# Mutations in a minibinder against a Panacea domain protein

Our target was the antitoxin SocA-like Panacea domain-containing protein from Sphingomonas.

Target sequence: MAYPPLAIANSILVEAHAQGKQLTIMQLLKLVYISHGWSLGLLHRPLVNESPEAWQHGPVFPSVYREFRSFGSRPITAMATSNFGLPYAAALDDAHRSVLKSVVSTYGDMHAFALSRITHESDTPWSHIYDDGRGSSKDIPDELIARHYLELAYKRPFVLSH

Starting binder: SEEEMAKKDEFQDLEEYRWFAEEFVSYGKIKYAEYLAENGLTGAKDDEQLSKIVDYLVDSIIKDLHFSDLTKKAIKKIKKALKKALQ

The predicted pose of the binder on its target:
């Protein structure tokens, strides 16, 4: 089962808080994408039920960007809520929860620009779709993301937490 | 035109560059501290040396992180902001 981007963003914020970490919007955008990538590569199923887009500065889930942009470069101090004031939530299974815990543990202290190196380099799903701007704002297919993270899992094992 | 640039309202050029510049300055401070340590320095000796270090760091970050789409105007603003933050 895959979940809306804002539910996953909130789940990452909850996990970061539990680990004593604060995130900016640029970190959060990258961690949602990276979590989706490891879910595709390690679990062979999507975490997020929408495709990220190839924006100028990396892969982005647009609803996450729009919801949290008001924090600017400051740490995010509130979860995304619906028009009824309820936080977006996901009933994550144990496997997806383990991916989120491991992603926050591994990447949650990295500066947003260090995370951009992981997602923004040449020969990445983003670079293939962005194509020097010709593919700006196009969807990055899960197939490309899965292939990339499967290759990473083979070369550099990513240890899931419990 | 400015209107064509503004058609990407989700990442308006000015607001997008403001966030990006702030994160760049934050990262630039980290890289400056590393540069000082690697070169046995406690700081820039004068304004000219600071400007040269800032130029080097910003250009290195752009190259290393593949930020090739930045305009010359944006790069100039980032260098000015980082230099101010290090003074």
């Amino acid at each position: 089962m895959a979940y809306p981007p804002l539910a996953i963003a909130n789940s990452i914020l909850v996990e970061a808080h539990a680990q004593g970490k604060q995130l900016t919007i640029m970190q959060l955008l990258k961690l949602v994408y990276i979590s989706h990538g490891w879910s595709l590569g390690l679990l062979h199923r999507p975490l997020v039920n929408e495709s990220p887009e190839a924006w100028q500065h990396g892969p982005v889930f647009p609803s996450v960007y729009r919801e949290f942009r008001s924090f600017g470069s400051r740490p995010i101090t509130a979860m995304a809520t619906s028009n009824f004031g309820l936080p977006y939530a996901a009933a994550l299974d144990d496997a997806h929860r383990s991916v989120l815990k491991s992603v926050v543990s591994t990447y949650g202290d990295m500066h947003a620009f260090a995370l951009s190196r992981i997602t923004h380099e040449s020969d990445t799903p983003w670079s293939h779709i962005y194509d020097d701007g010709r593919g700006s704002s196009k969807d990055i297919p899960d197939e490309l993301i899965a292939r990339h993270y499967l290759e990473l899992a083979y070369k550099r094992p990513f240890v899931l937490s419990h | 035109s400015e209107e064509e640039m503004a058609k990407k309202d989700e990442f308006q050029d000015l607001e997008e560059y403001r966030w990006f510049a702030e994160e760049f300055v934050s990262y630039g401070k980290i890289k400056y501290a590393e540069y000082l340590a690697e070169n046995g320095l406690t700081g820039a000796k004068d304004d000219e040396q600071l400007s040269k270090i800032v130029d080097y760091l910003v250009d290195s970050i752009i190259k290393d992180l593949h930020f090739s789409d930045l305009t010359k105007k944006a790069i100039k603003k980032i260098k000015k902001a980082l230099k101010k933050a290090l003074q």

Every structure and binding effect here is a computed estimate that experiments would still have to confirm.

## p.Trp19Phe

Let's begin with p.Trp19Phe, which was likely a setback against our first reference, the starting design. Trp19, on the binder's second helix, had rested against the target's Ile25, Tyr65, Arg69 and Gly72. With phenylalanine there, the binder could not be placed reliably. Phenylalanine is still aromatic, but its shape may have suited this patch less well. The reference stayed as it was.

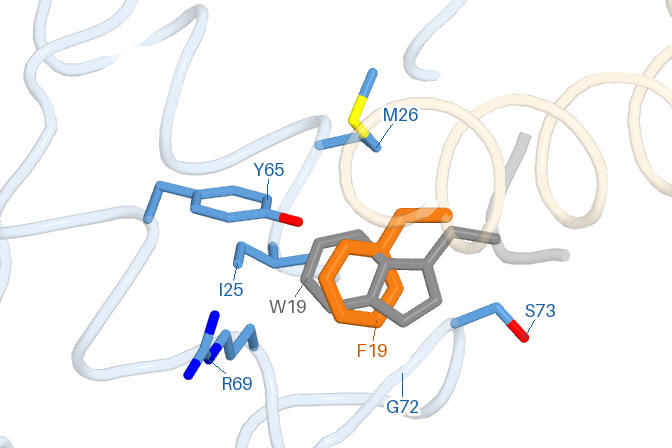
Here is p.Trp19Phe, with the old side chain in gray, the new one in orange, and target residues Ile25, Met26, Tyr65, Arg69, Gly72 and Ser73 in blue. Only one of the repeated predictions is pictured each time, with dashes for its possible hydrogen bonds; the description keeps to bonds found in a majority of the models.

## p.Phe11Trp

Predicted binding after p.Phe11Trp was worse than that of the reference, so the mutation was dropped. Phe11 sat in a binder loop and had no lasting contact with the target, yet the mutant had no dependable bound arrangement. Perhaps the loop could not accommodate the larger ring, but the contacts don't tell us.

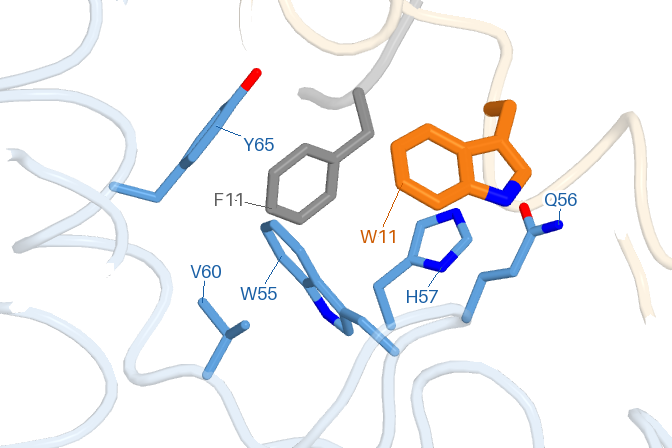
The p.Phe11Trp mutant is laid onto the reference pose, beside target residues Trp55, Gln56, His57, Val60 and Tyr65.

## p.Asp9Ser

By the model's reckoning, the p.Asp9Ser mutant was a far stronger binder than the reference. Asp9, on the binder's first helix, had no steady partner, whereas Ser9 made a backbone hydrogen bond with the target's Gln56. Further along, binder Trp19 traded its packing on target Arg69 for Met26, Leu29 and His57, and binder His66 left target Glu121.

Notice that the new bond involved the backbone. A small, neutral side chain may have helped indirectly, by letting this stretch settle against the target. This mutant became the reference.

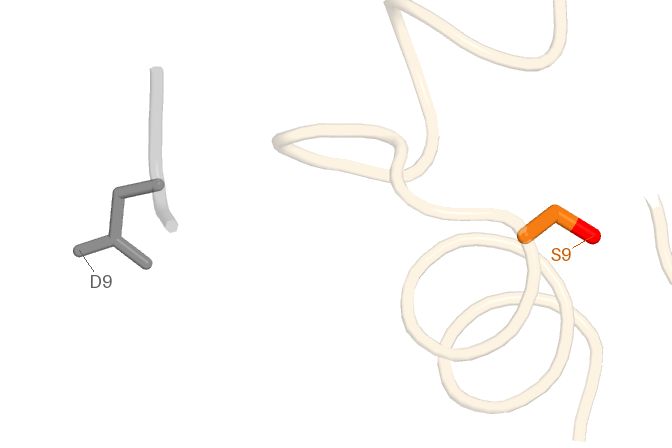
For p.Asp9Ser, the old binder is laid onto the new pose, with no target residue near enough to draw.

## p.Ser68Asn

On a quick look, p.Ser68Asn seemed neutral for predicted binding. Both residues, in this binder loop, only grazed the target's Gln56 and Asp132, so exchanging one small polar group for another presumably mattered little. Elsewhere, binder Lys31 came near target Arg117, another positive charge. Ser68 was retained.

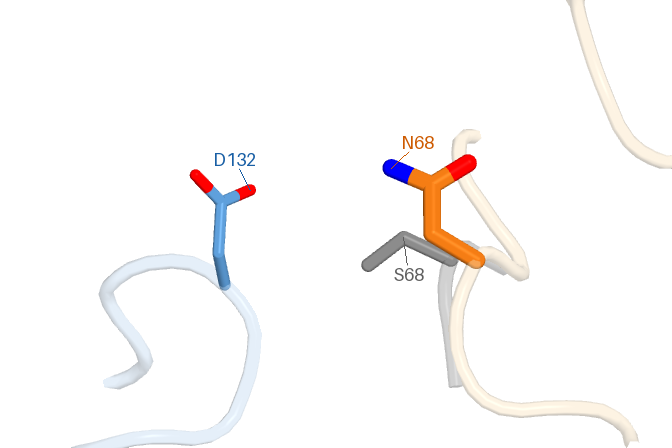
The site of p.Ser68Asn appears with the target's Asp132.

## p.Leu65Thr

The mutation p.Leu65Thr was likely a step backward. Leu65, on the binder's third helix, had packed against target Phe113 and Arg117. Threonine kept the backbone hydrogen bond to target His120 but lost that packing, probably because it is shorter and more polar.

Binder Phe67 did pick up target Ser116, but binder Trp19 lost target Leu29, and binder Tyr27 lost its backbone hydrogen bond to target His111. The leucine stayed.

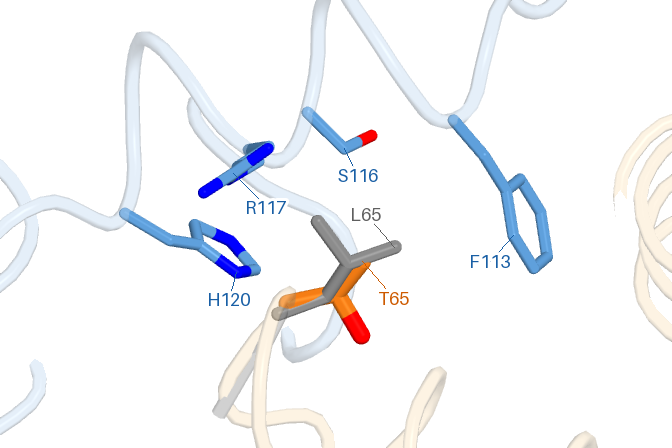
This view shows p.Leu65Thr with target residues Phe113, Ser116, Arg117 and His120.

## p.Phe20Thr

Computed binding after p.Phe20Thr was far worse than that of the reference. Phe20, on the binder's second helix, had lain against the target's His57 and Phe113. Threonine merely brushed target Ser73, and the whole binder shifted.

In that pose, binder Glu23 and Leu65 gained backbone hydrogen bonds to target His111 and His57, respectively, and binder Tyr27 met target Ala114. But binder Ser9 let go of target Gln56, and binder Gln12 lost target Trp55 and Ser137. We can infer that the ring helped hold the binder in register. The mutation was discarded.

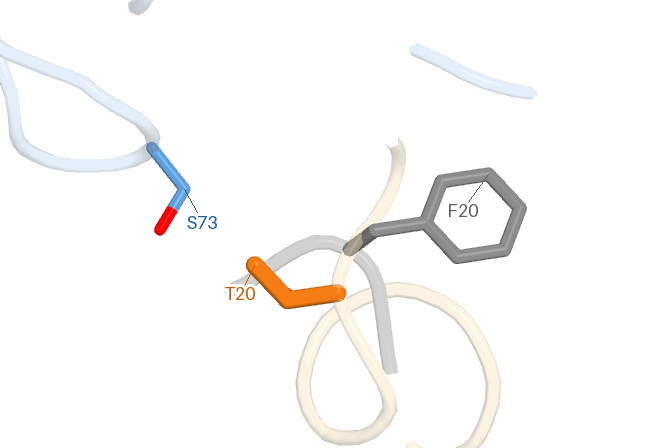
For p.Phe20Thr, the old binder is laid onto the new pose, near the target's Ser73.

## p.Phe67Pro

The model judged p.Phe67Pro a far weaker binder than the reference, which remained in place. From a binder loop, Phe67 had reached the target's Gln56, His57, Phe113 and His120. The mutant yielded no trustworthy pose. Proline both removes the aromatic surface and restricts the backbone, and either could have been responsible.

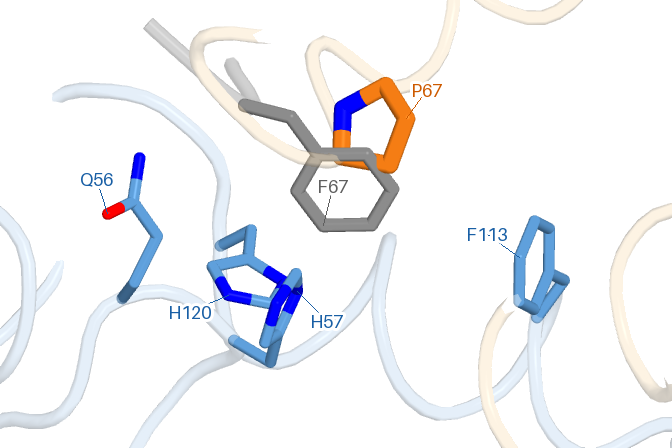
Target residues Gln56, His57, Phe113 and His120 are drawn around p.Phe67Pro.

## p.Tyr27Thr

At first pass, p.Tyr27Thr seemed to hurt predicted binding badly. Tyr27, on the binder's second helix, had leaned on target His111 and Phe113 and made a backbone hydrogen bond to that histidine. With threonine, no convincing complex emerged. A short, branched side chain probably could not cover those rings, and it is also less comfortable in a helix. The reference kept its tyrosine.

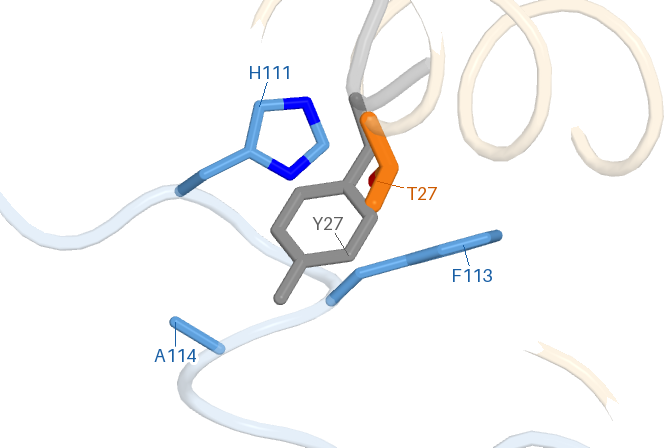
The p.Tyr27Thr mutant is laid onto the reference pose, with target residues His111, Phe113 and Ala114.

## p.Glu16Asp

Next, p.Glu16Asp was likely a setback. Glu16, on the binder's second helix, had packed against target Trp55 and Tyr65, with a hydrogen bond to His57 and a backbone one to Tyr65. Aspartate instead hydrogen-bonded to target Tyr65 and formed a salt bridge with Arg69.

The binder moved, and its Ser9 and Gln12 lost their hold on target Gln56, Trp55 and Ser137. Since the charge was unchanged, glutamate's extra reach was probably worth more than the new salt bridge. Glu16 stayed.

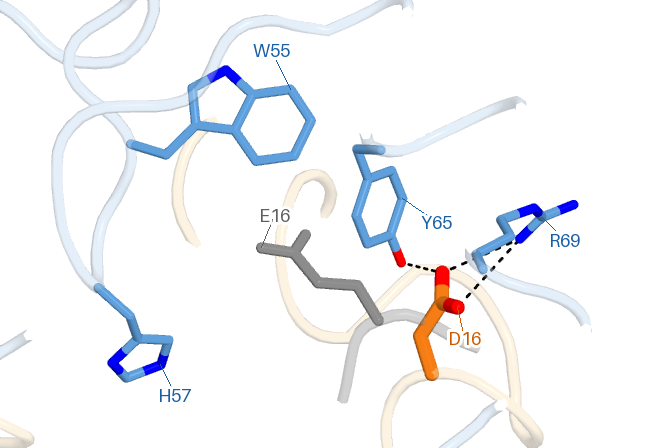
Here p.Glu16Asp is shown with target residues Trp55, His57, Tyr65 and Arg69.

## p.Tyr27Gln

Modelled binding after p.Tyr27Gln fell far below that of the reference. Where the binder's tyrosine had covered target His111 and Phe113, glutamine left the docking uncertain. Glutamine is longer than threonine and sits well in helices, so the missing ring looked like the better explanation for both mutants. This one was also set aside.

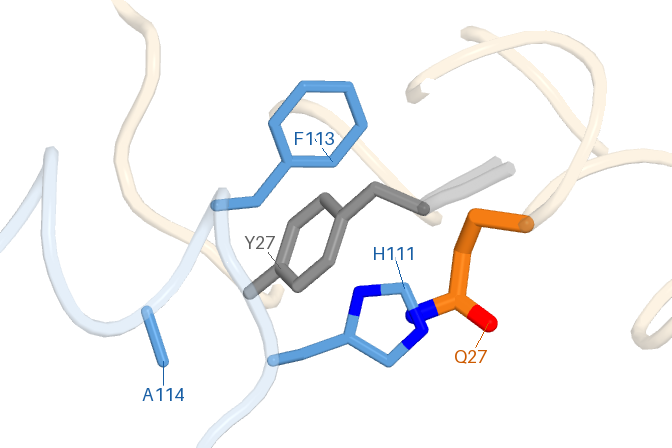
The target's His111, Phe113 and Ala114 appear beside p.Tyr27Gln.

## p.Leu65Met

By the model's estimate, p.Leu65Met was a weaker binder than the reference and was not kept. Methionine preserved both the packing on target Phe113 and Arg117 and the backbone hydrogen bond to His120, so the contacts don't explain the loss. Taken with threonine, it suggested that this binder position preferred leucine's particular combination of reach and branching.

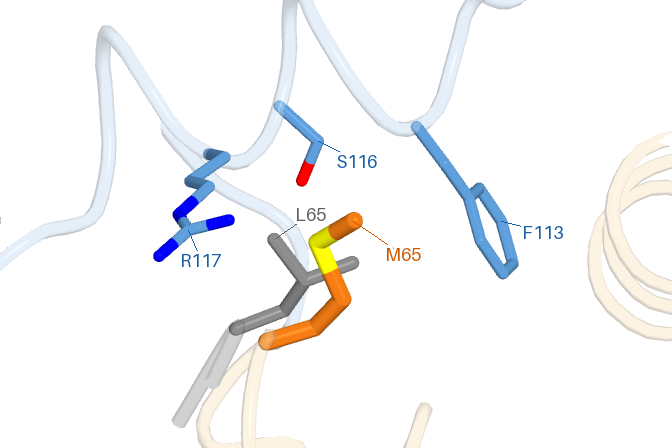
This close-up shows p.Leu65Met with target residues Phe113, Ser116 and Arg117.

## p.Phe11Tyr

In brief, p.Phe11Tyr seemed to do great harm to predicted binding. In this reference, the binder's Phe11 only skimmed target Gln56, yet adding a hydroxyl left no credible pose. Again the contacts offered no explanation, although both tyrosine and tryptophan add bulk and a polar group that the loop may not have tolerated. Phe11 remained.

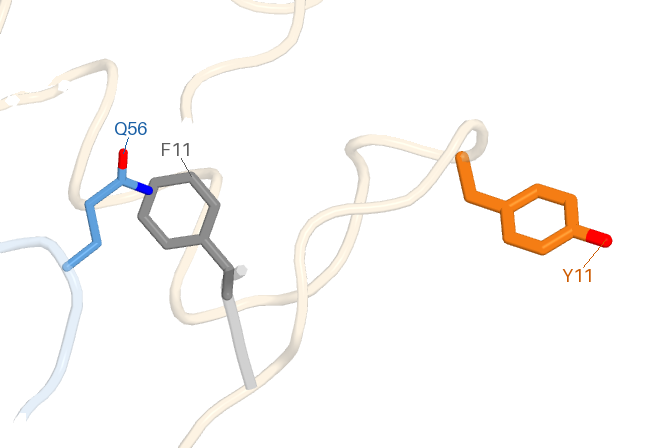
The p.Phe11Tyr mutant is laid onto the reference pose, next to the target's Gln56.

## p.Glu10Gly

The mutation p.Glu10Gly was likely an improvement. Glu10, in the same binder loop, had hydrogen-bonded to target Ser136, while glycine made only glancing contact with target Gln56. Binder Trp19 gained packing on target Ser73, and binder Glu23 gained a backbone hydrogen bond to target His111. Against that, binder Glu22 lost its bond to the backbone of target Ser73, and binder Lys31 approached the like-charged target Arg117.

Why would giving up a hydrogen bond help? Glycine allows backbone angles that other residues resist, which may have let the neighbouring helix seat better. This mutant, carrying Ser9 and Gly10, became the reference.

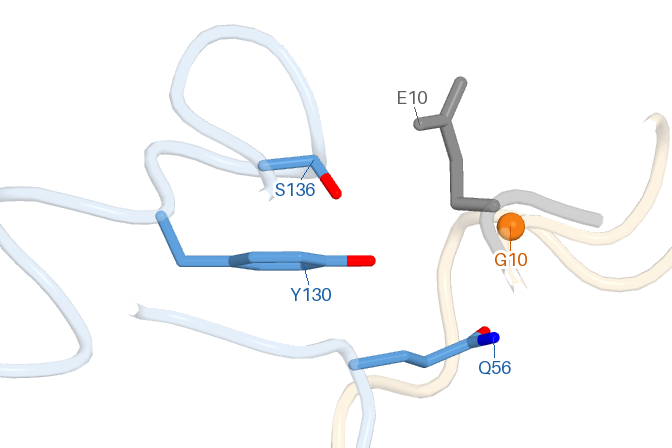
Target residues Gln56, Tyr130 and Ser136 are drawn with p.Glu10Gly.

## p.Tyr27Met

Expected binding after p.Tyr27Met was far worse than that of the new reference. Methionine still touched target His111 and Phe113 and kept the backbone hydrogen bond, so the local contacts don't account for it.

Elsewhere, the changes at binder Trp19, Glu22, Glu23 and Lys31 that had accompanied Gly10 were reversed, and binder Asp69 gained packing on target Tyr130. With threonine and glutamine in mind, we might infer that a flat aromatic ring offered something even a hydrophobic chain could not. Tyr27 was kept.

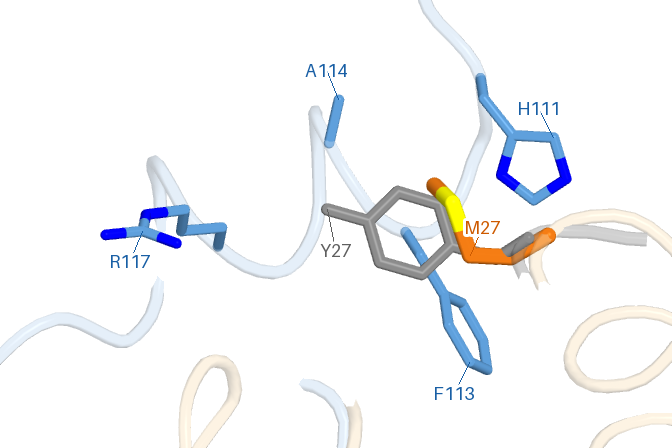
Here is p.Tyr27Met among target residues His111, Phe113, Ala114 and Arg117.

## p.Trp19Ile

As the model saw it, p.Trp19Ile was a far stronger binder than the reference. The binder's tryptophan had spread across target Ile25, Met26, Leu29, His57, Tyr65, Gly72 and Ser73. Isoleucine had a smaller footprint, on target Ile25, Met26, Arg69 and Gly72. One helical turn away, binder Glu23 gained a hydrogen bond and packing with target His111.

Remember that phenylalanine was also smaller than tryptophan and fared worse, although in the starting background. So the benefit may have come from isoleucine's compact, branched shape fitting this patch, more than from size alone. This mutant became the reference.

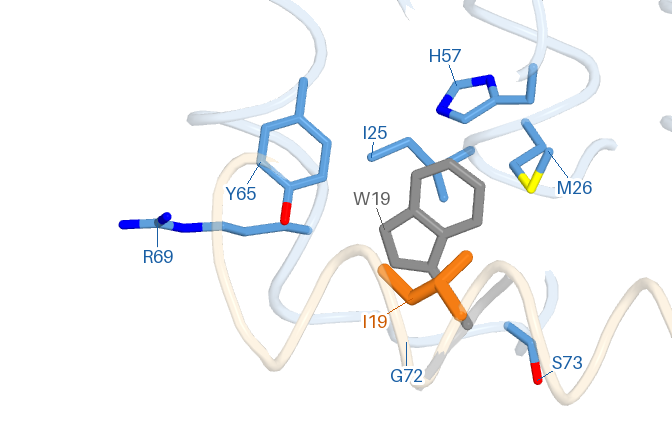
This view shows p.Trp19Ile with target residues Ile25, Met26, His57, Tyr65, Arg69, Gly72 and Ser73.

## p.Gln49Glu

On a quick reading, p.Gln49Glu seemed to leave predicted binding about the same. Neither residue, on the binder's third helix, made sustained contact with the target, so the added charge presumably had little to act on. The mutation was not carried forward.

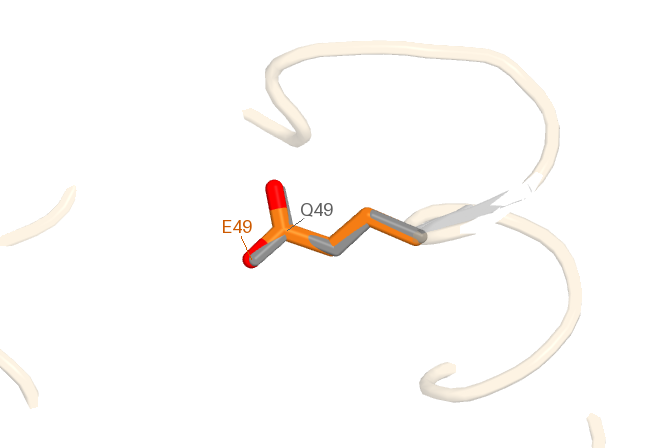
The site of p.Gln49Glu is shown, with no target residue close enough to draw.

## The design with p.Asp9Ser, p.Glu10Gly and p.Trp19Ile

The best design overall carried these three mutations. It was predicted to bind far better than the start, and its interface was modelled with confidence.

Final binder: SEEEMAKKSGFQDLEEYRIFAEEFVSYGKIKYAEYLAENGLTGAKDDEQLSKIVDYLVDSIIKDLHFSDLTKKAIKKIKKALKKALQ

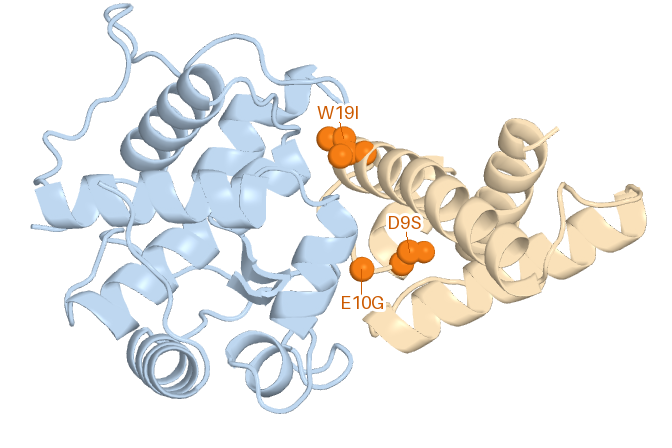
The whole final complex shows the target in pale blue and the binder in pale orange, with side chains that differ from the start as orange spheres.

So what did this target want from a binder? The predictions favored aromatic and hydrophobic side chains around the target's Phe113. The binder's Phe20 and Phe67 also reached target His57, its Tyr27 covered target His111, and its Leu65 lay against target Arg117. Binder Phe24 and Ile61 joined that cluster, though neither was varied. At binder position 19, isoleucine was favored against target Ile25 and Met26.

Among the polar contacts, the predictions favored a full-length glutamate at binder position 16, reaching target His57, while the unvaried binder Glu23 bonded to target Thr24 and His111. Near target Gln56, they preferred serine and glycine to acidic residues at binder positions 9 and 10.

As for what to avoid in the binder, the predictions argued against removing the rings at positions 20, 27 and 67, shortening Glu16, or exchanging Leu65 for threonine or methionine. They also argued against enlarging Phe11, however little it touched the target.